The binder covered a mostly helical surface of a DUF7674 domain-containing protein from Pseudomonadota, where aliphatic and aromatic side chains lay among polar and charged ones.

Target sequence: MSAWRRKAIEAAPELSQTIQRSCSAMAAWIELRFSFKQAVKRGDMQQSRRILDYARYCLAAPSAEINTAVVFGFIEHLAEDDVVRSQLPKLISARELKDWRTIMLNHAGEEEIEKLEAALRLK

Starting nanobody: QVQLVESGGGLVQAGGSLRLSCAASGFTSDDYIVAWFRRAPGKEREFVAAIVIGDGTTFYTDSVKGRFTISRDHAKNTVSLQMNSLRPEDTAVYYCAALLIPKSEGRVPLELYWGQGTRVTVSA

Modelled complex:
Amino acid sequence: MSAWRRKAIEAAPELSQTIQRSCSAMAAWIELRFSFKQAVKRGDMQQSRRILDYARYCLAAPSAEINTAVVFGFIEHLAEDDVVRSQLPKLISARELKDWRTIMLNHAGEEEIEKLEAALRLK
Amino acid sequence: QVQLVESGGGLVQAGGSLRLSCAASGFTSDDYIVAWFRRAPGKEREFVAAIVIGDGTTFYTDSVKGRFTISRDHAKNTVSLQMNSLRPEDTAVYYCAALLIPKSEGRVPLELYWGQGTRVTVSA
Repeated sequence: MSAWRRKAIEAAPELSQTIQRSCSAMAAWIELRFSFKQAVKRGDMQQSRRILDYARYCLAAPSAEINTAVVFGFIEHLAEDDVVRSQLPKLISARELKDWRTIMLNHAGEEEIEKLEAALRLK
Repeated sequence: QVQLVESGGGLVQAGGSLRLSCAASGFTSDDYIVAWFRRAPGKEREFVAAIVIGDGTTFYTDSVKGRFTISRDHAKNTVSLQMNSLRPEDTAVYYCAALLIPKSEGRVPLELYWGQGTRVTVSA
């Protein structure tokens, strides 16, 4: 089992079978994105943080394949849902928002991202 | 200056084929990713396919696997999307994008550049 697959399962053990059957890191990140949204919406901050920490690991990885999968499978969609977006100040830093801004605008409006920036500056 | 120009869009009947091209310029290394996105009327922009320029690794959304092929031509600095077995639901404006990830100590900034888009219409 590859290292990225093992770490994905550690981040979301309830998806172990789905991740093991995934044909690519991108396919697994699409499933992890859904699990992250559900965890945030039900208030499960421990699982939300585990998945987000795994995303940080993937972004820092030397593999462009792994980087591409997490950027387009997860980070791009991070602020698209209103409920999830309202919780992001608890989960990400102002520095991370600055670093991820350009891709997040693909699914959130400029005004919504500006509100998020303001909320992070107050923390 | 990074620039991306798409071409190859048009009108085609269902079952037909089109080849889109993305001419990329202004990059200083092969350390970037090119992706195709599409936006259908009334829908959000969605990921279609990507290629890592440095090593040729490709990615596809499930709905286009087996029908679409992304490829690169280093000599021409172009990325192509070959679209076969087209369906009416493939009708969209197609955008190419370039993603650079200039990592530094403790930071992973994402630099994203977009083309202007090329329209693909698939008639029944």

Residues are numbered sequentially along each chain, not by an antibody scheme. At the start, the binder's CDR3 supplied most of the contacts, joined by Phe59 of CDR2, while its framework residues Phe37 and Phe47 rested on target Phe72 and Met26, respectively. However plausible, the structures and binding effects here were all computed, not measured.

The first mutant carried F59Y and V108N. Binder Phe59 had rested on target Glu65 and Thr68, while Val108 grazed target Asp99. The pair was predicted to weaken binding. Tyr59 kept the same partners, and Asn108 hydrogen-bonded to the backbone of target Leu59, so the contacts did not explain the loss.

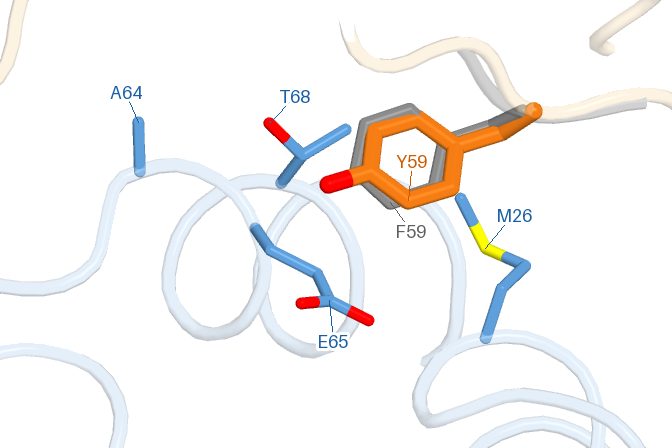
F59Y beside target Met26, Ala64, Glu65 and Thr68, with the old side chain gray, the new one orange and target residues blue. The close-ups each come from a single predicted structure, whose polar contacts are dashed; only those that persist from model to model count as bonds in the text.

I101L, R107G and P109N changed residues lying against target Asn67, Arg95 and Asp99, respectively. They were predicted to be tolerated, without benefit, and were not kept. Leu101 still met target Asn67, while Gly107 and Asn109 made only glancing contact. Relief of repulsion between the two arginines may have offset the lost packing.

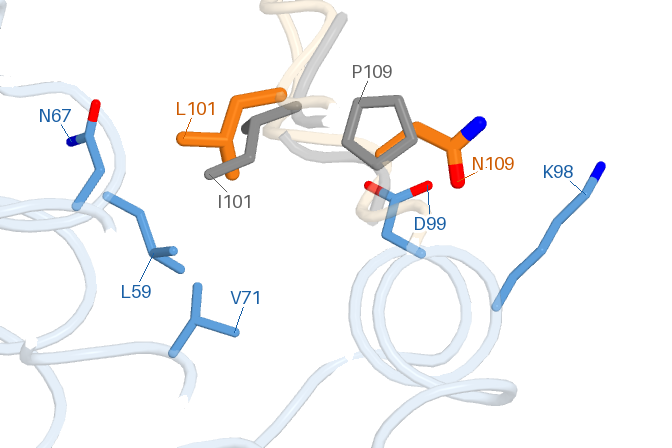
I101L and P109N with target Leu59, Asn67, Val71, Lys98 and Asp99.

P109A and L112N replaced a proline touching target Asp99 and a leucine touching target Ile103. This mutant was predicted to strengthen binding greatly and became the working design. Both contacts survived, and Asn112 added hydrogen bonds to target Asn106 and the Thr102 backbone. Its amide probably satisfied polar groups that leucine could not, although Ala109 may have contributed by freeing the loop.

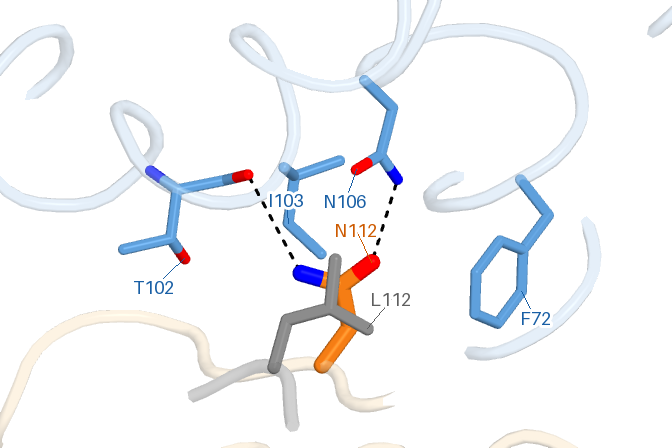
L112N with target Phe72, Thr102, Ile103 and Asn106.

F59N, L99Y and A109K came next. Binder Phe59 now covered target Ala64, Glu65 and Thr68, Leu99 sat on target Val71 and Phe72, and Ala109 met target Asp99. The combination was predicted to be severely damaging. Asn59 lay against target Met26 and Thr68, Tyr99 left target Val71 and reached Ile103 and Asn106, and Lys109 stayed on target Asp99. Salt bridges to target Arg33 and Glu76 also disappeared. Reshaping two hydrophobic contacts may have shifted the binder's seating.

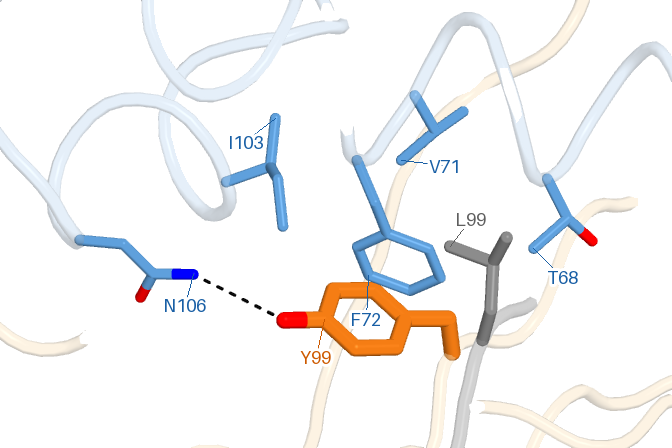
L99Y with target Thr68, Val71, Phe72, Ile103 and Asn106.

Another mutant combined V52L, K103E and N112D. Binder Val52 had brushed target Ala64, Lys103 had hydrogen-bonded to target Asn67 and the Ala61 backbone, and Asn112 had engaged target Thr102, Ile103 and Asn106. These mutations were expected to hurt badly. The binder could not be placed reliably, so its new contacts were unknown. Replacing two hydrogen-bond donors with carboxylates, which normally only accept such bonds, was a possible cause.

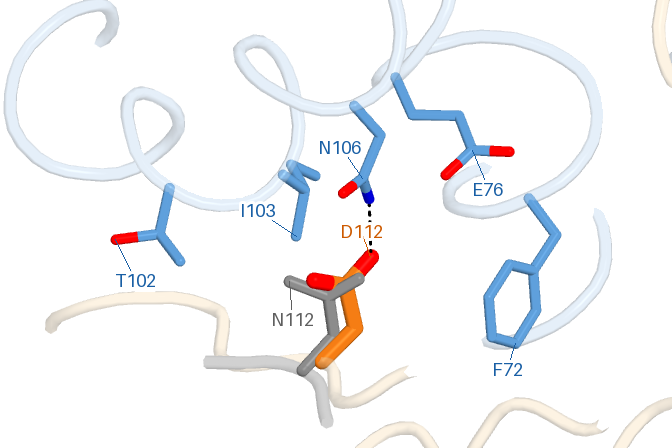
N112D with target Phe72, Glu76, Thr102, Ile103 and Asn106.

V52Y, R107Q and E111T altered residues that only skimmed the target, the first at Ala64, the second at Arg95 and the third at Thr102 and Ile103. Together they were predicted to destabilize the complex greatly. Tyr52 pressed on target Ala64, Gln107 had no lasting partner, and Thr111 remained peripheral. Binder Leu110 and Asn112 both lost hydrogen bonds to target Thr102, suggesting that CDR3 had been displaced.

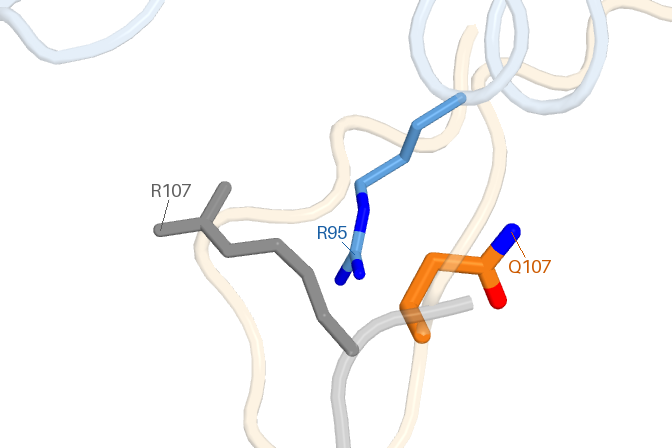
R107Q with target Arg95.

F59M and N112S replaced the ring over target Ala64, Glu65 and Thr68 and the amide bridging target Thr102 and Asn106. Binding was predicted to weaken. Met59 held only target Glu65, Ser112 lost the bond to target Thr102, and binder Lys103 lost its hydrogen bonds. A flexible chain probably covered the helix less well than a ring, and serine may have been too short to bridge.

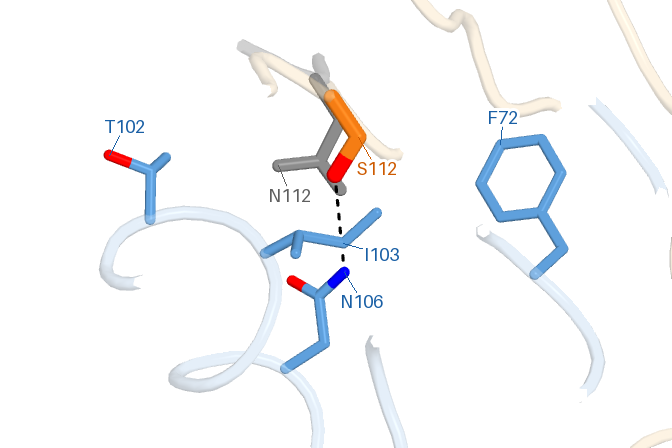
N112S with target Phe72, Thr102, Ile103 and Asn106.

L100I, P102R and E111Y followed. Binder Leu100 and Pro102 had no persistent target contact, and Glu111 grazed target Thr102 and Ile103. The set was predicted to be advantageous and joined the working design. The new side chains touched no more than the old, but binder Val108 gained packing against target Leu59 and a backbone hydrogen bond to Trp100. The benefit may have come through loop shape, with no single mutation isolated as the cause.

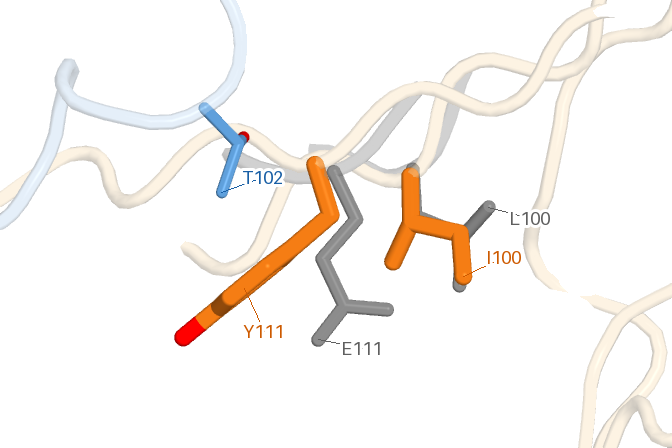
E111Y and L100I with target Thr102.

L99I alone changed the leucine seated on target Val71 and Phe72. It was expected to hurt. Ile99 kept both partners, so the contacts offered no explanation, though branching nearer the backbone may have fitted less comfortably.

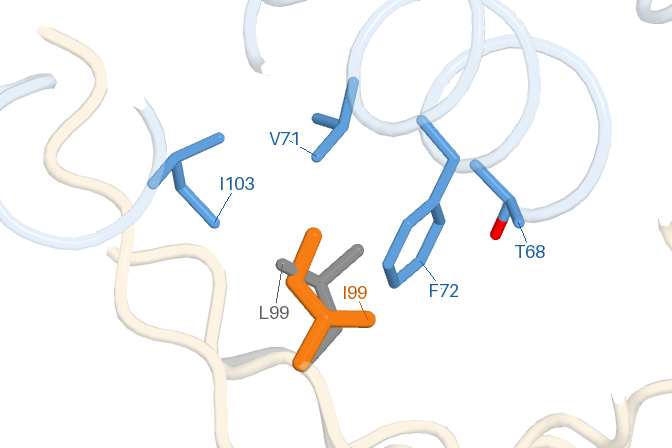
L99I with target Thr68, Val71, Phe72 and Ile103.

T58A shortened a CDR2 residue that had no lasting contact with the target. It was expected to help and was carried into the working design. Ala58 also stayed clear of the target, so the effect was presumably indirect, perhaps through the positioning of neighboring Phe59.

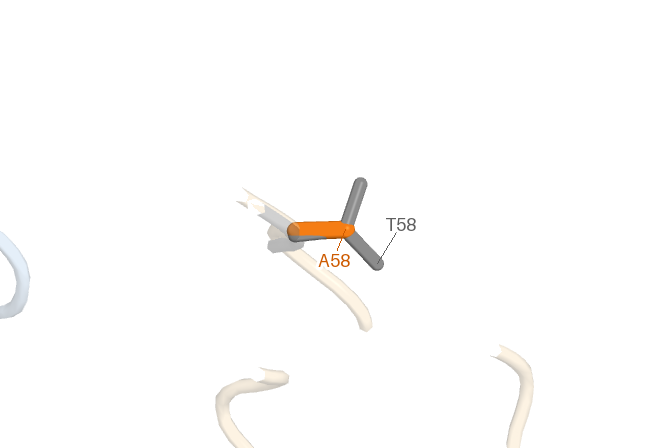
T58A, with no target residue near enough to be drawn.

F59N, now on its own, removed the ring from target Ala64, Glu65 and Thr68. It was predicted to weaken binding sharply. Asn59 merely brushed target Met26 and Glu65, binder Trp114 moved from target Phe72 to Asn106, and binder Asn112 lost its bond to target Thr102. The broad nonpolar ring seemed to help hold the whole binder in position.

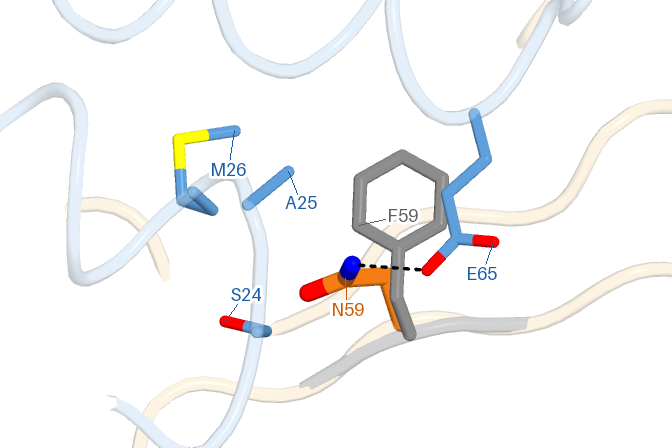
F59N with target Ser24, Ala25, Met26 and Glu65, the old binder overlaid on the new pose.

L99H and R107N replaced the leucine on target Val71 and Phe72 and the arginine beside target Arg95. The pair was predicted to be highly damaging. His99 left target Val71 and hydrogen-bonded to Thr68, Asn107 lay against target Arg95 and Asp99, and the salt bridge from binder Arg45 to target Glu76 was lost. A polar ring probably suited the hydrophobic patch poorly, though the two mutations were not separated.

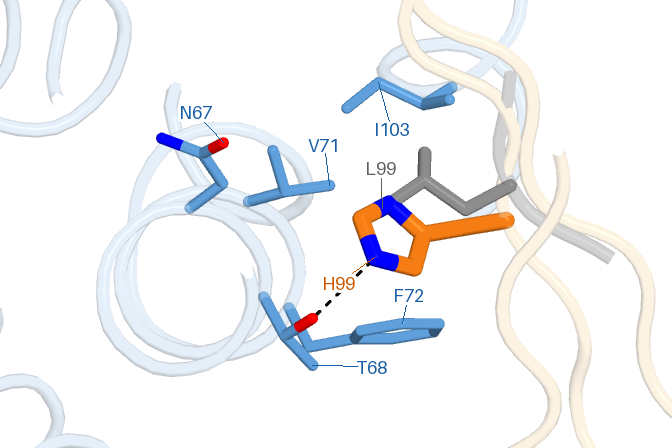
L99H with target Asn67, Thr68, Val71, Phe72 and Ile103.

V52I, V108I and N112S were tried together. Binder Val52 had grazed target Ala64, Val108 had engaged target Leu59 and Trp100, and Asn112 had met target Thr102, Ile103 and Asn106. The mutations were predicted to destabilize the complex. Ile52 settled on target Ala64 and Ile108 on target Leu59 and Ala60, but the bond to Trp100 vanished, and Ser112 retained only target Asn106. Added packing apparently did not repay the lost hydrogen bonds.

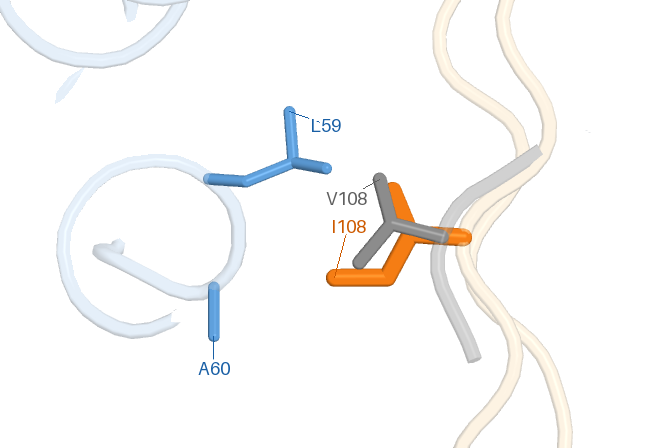
V108I with target Leu59 and Ala60.

The next mutant paired I101N with L110Y. Binder Ile101 had touched target Asn67, while Leu110 had nestled among target Leu59, Val71, Trp100 and Ile103, its backbone bonded to target Asp99 and Thr102. Much weaker binding was predicted. Asn101 lost steady contact, and Tyr110 gave up target Trp100 and both backbone bonds, instead reaching target Asn67 and bonding to the Leu59 backbone. Tyrosine was probably too long to sit as leucine had.

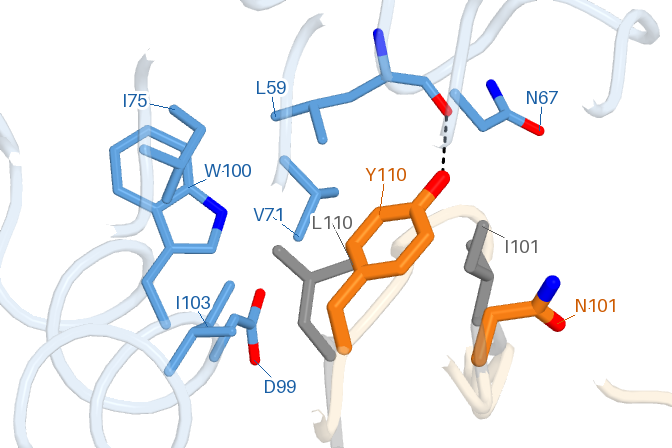
L110Y and I101N with target Leu59, Asn67, Val71, Ile75, Asp99, Trp100 and Ile103.

R107Y exchanged the arginine lying against the like-charged target Arg95. The mutation was predicted to be neutral and was not kept. Tyr107 preserved the packing without the positive charge, which suggested that the repulsion had cost little.

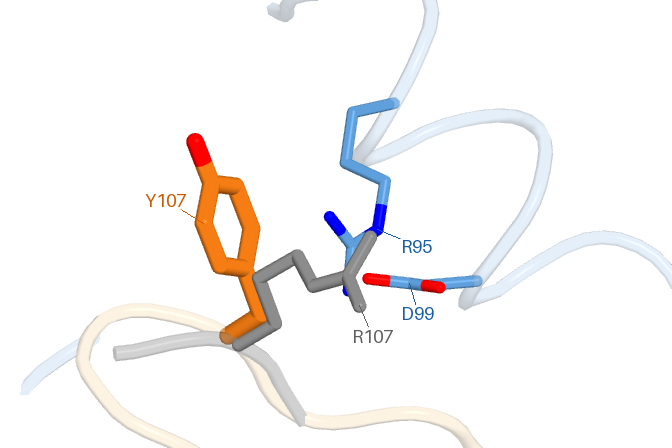
R107Y with target Arg95 and Asp99.

K103Y, L110Q and N112Y changed the lysine at target Ala60, Ala61 and Asn67, the leucine in the hydrophobic cluster around target Trp100, and the asparagine bonded to target Thr102 and Asn106. They were expected to hurt severely. No dependable model of the complex emerged. Placing a polar group in the cluster and bulky rings at two hydrogen-bonding sites may have left CDR3 unable to seat.

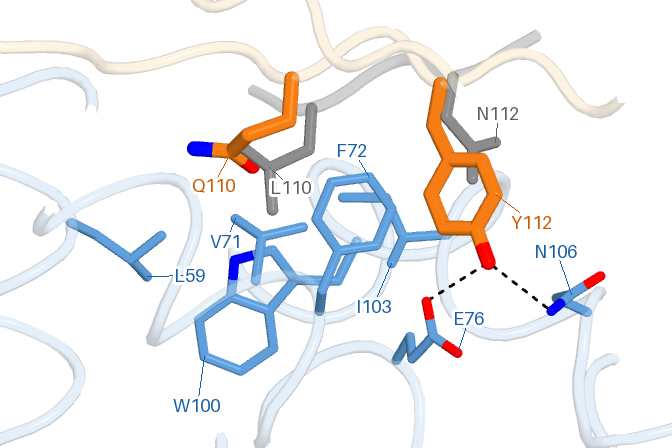
L110Q and N112Y with target Leu59, Val71, Phe72, Glu76, Trp100, Ile103 and Asn106.

L110W alone enlarged the residue lying among target Leu59, Val71, Trp100 and Ile103. It was predicted to destabilize the complex greatly. Trp110 kept the backbone bond to target Asp99 but traded target Trp100 for Asn67. Hydrogen bonds from binder positions 110 and 112 to target Thr102 were lost, as was that from Val108 to target Trp100. The large indole likely pushed the loop away.

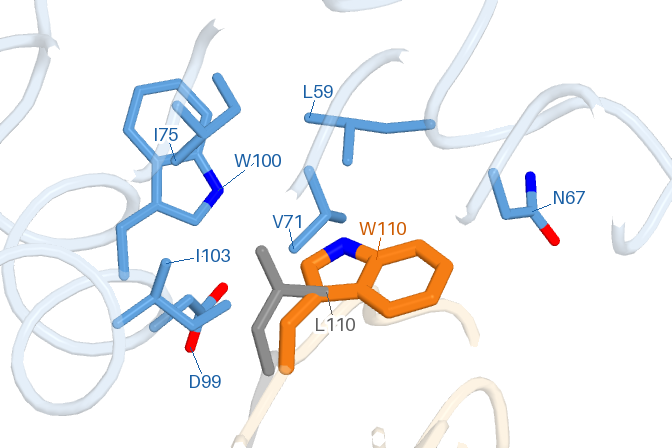
L110W with target Leu59, Asn67, Val71, Ile75, Asp99, Trp100 and Ile103.

The best design overall carried T58A, L100I, P102R, P109A, E111Y and L112N. It was predicted to bind far better than the starting nanobody, and its interface was modelled with confidence.

Final sequence: QVQLVESGGGLVQAGGSLRLSCAASGFTSDDYIVAWFRRAPGKEREFVAAIVIGDGTAFYTDSVKGRFTISRDHAKNTVSLQMNSLRPEDTAVYYCAALIIRKSEGRVALYNYWGQGTRVTVSA

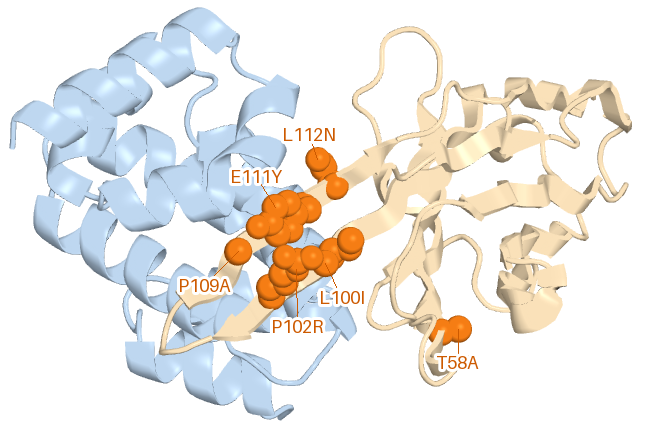
The final complex, with the target pale blue, the binder pale orange and side chains that differ from the start as orange spheres.

Against this target, the predictions favored closely fitted hydrophobic side chains at three binder positions: phenylalanine at 59 over target Ala64, Glu65 and Thr68, leucine at 99 on target Val71 and Phe72, and leucine at 110 among target Leu59, Val71, Trp100 and Ile103. Around these they favored hydrogen-bond donors, with binder Asn112 bridging target Thr102 and Asn106 and binder Lys103 reaching target Ala61 and Asn67, although both positions were changed only in combination. They also favored a CDR3 backbone able to bond to target Asp99, Trp100 and Thr102.

Binder position 107 accepted some variation, and residues with little or no target contact offered room for gains, though not reliably. The predictions argued against polar replacements at 59 or 99, even isoleucine at 99, aromatic bulk at 110, and shortening Asn112 to serine. Extra contacts were not expected to help when they came at the expense of the hydrogen bonds holding CDR3 against the target.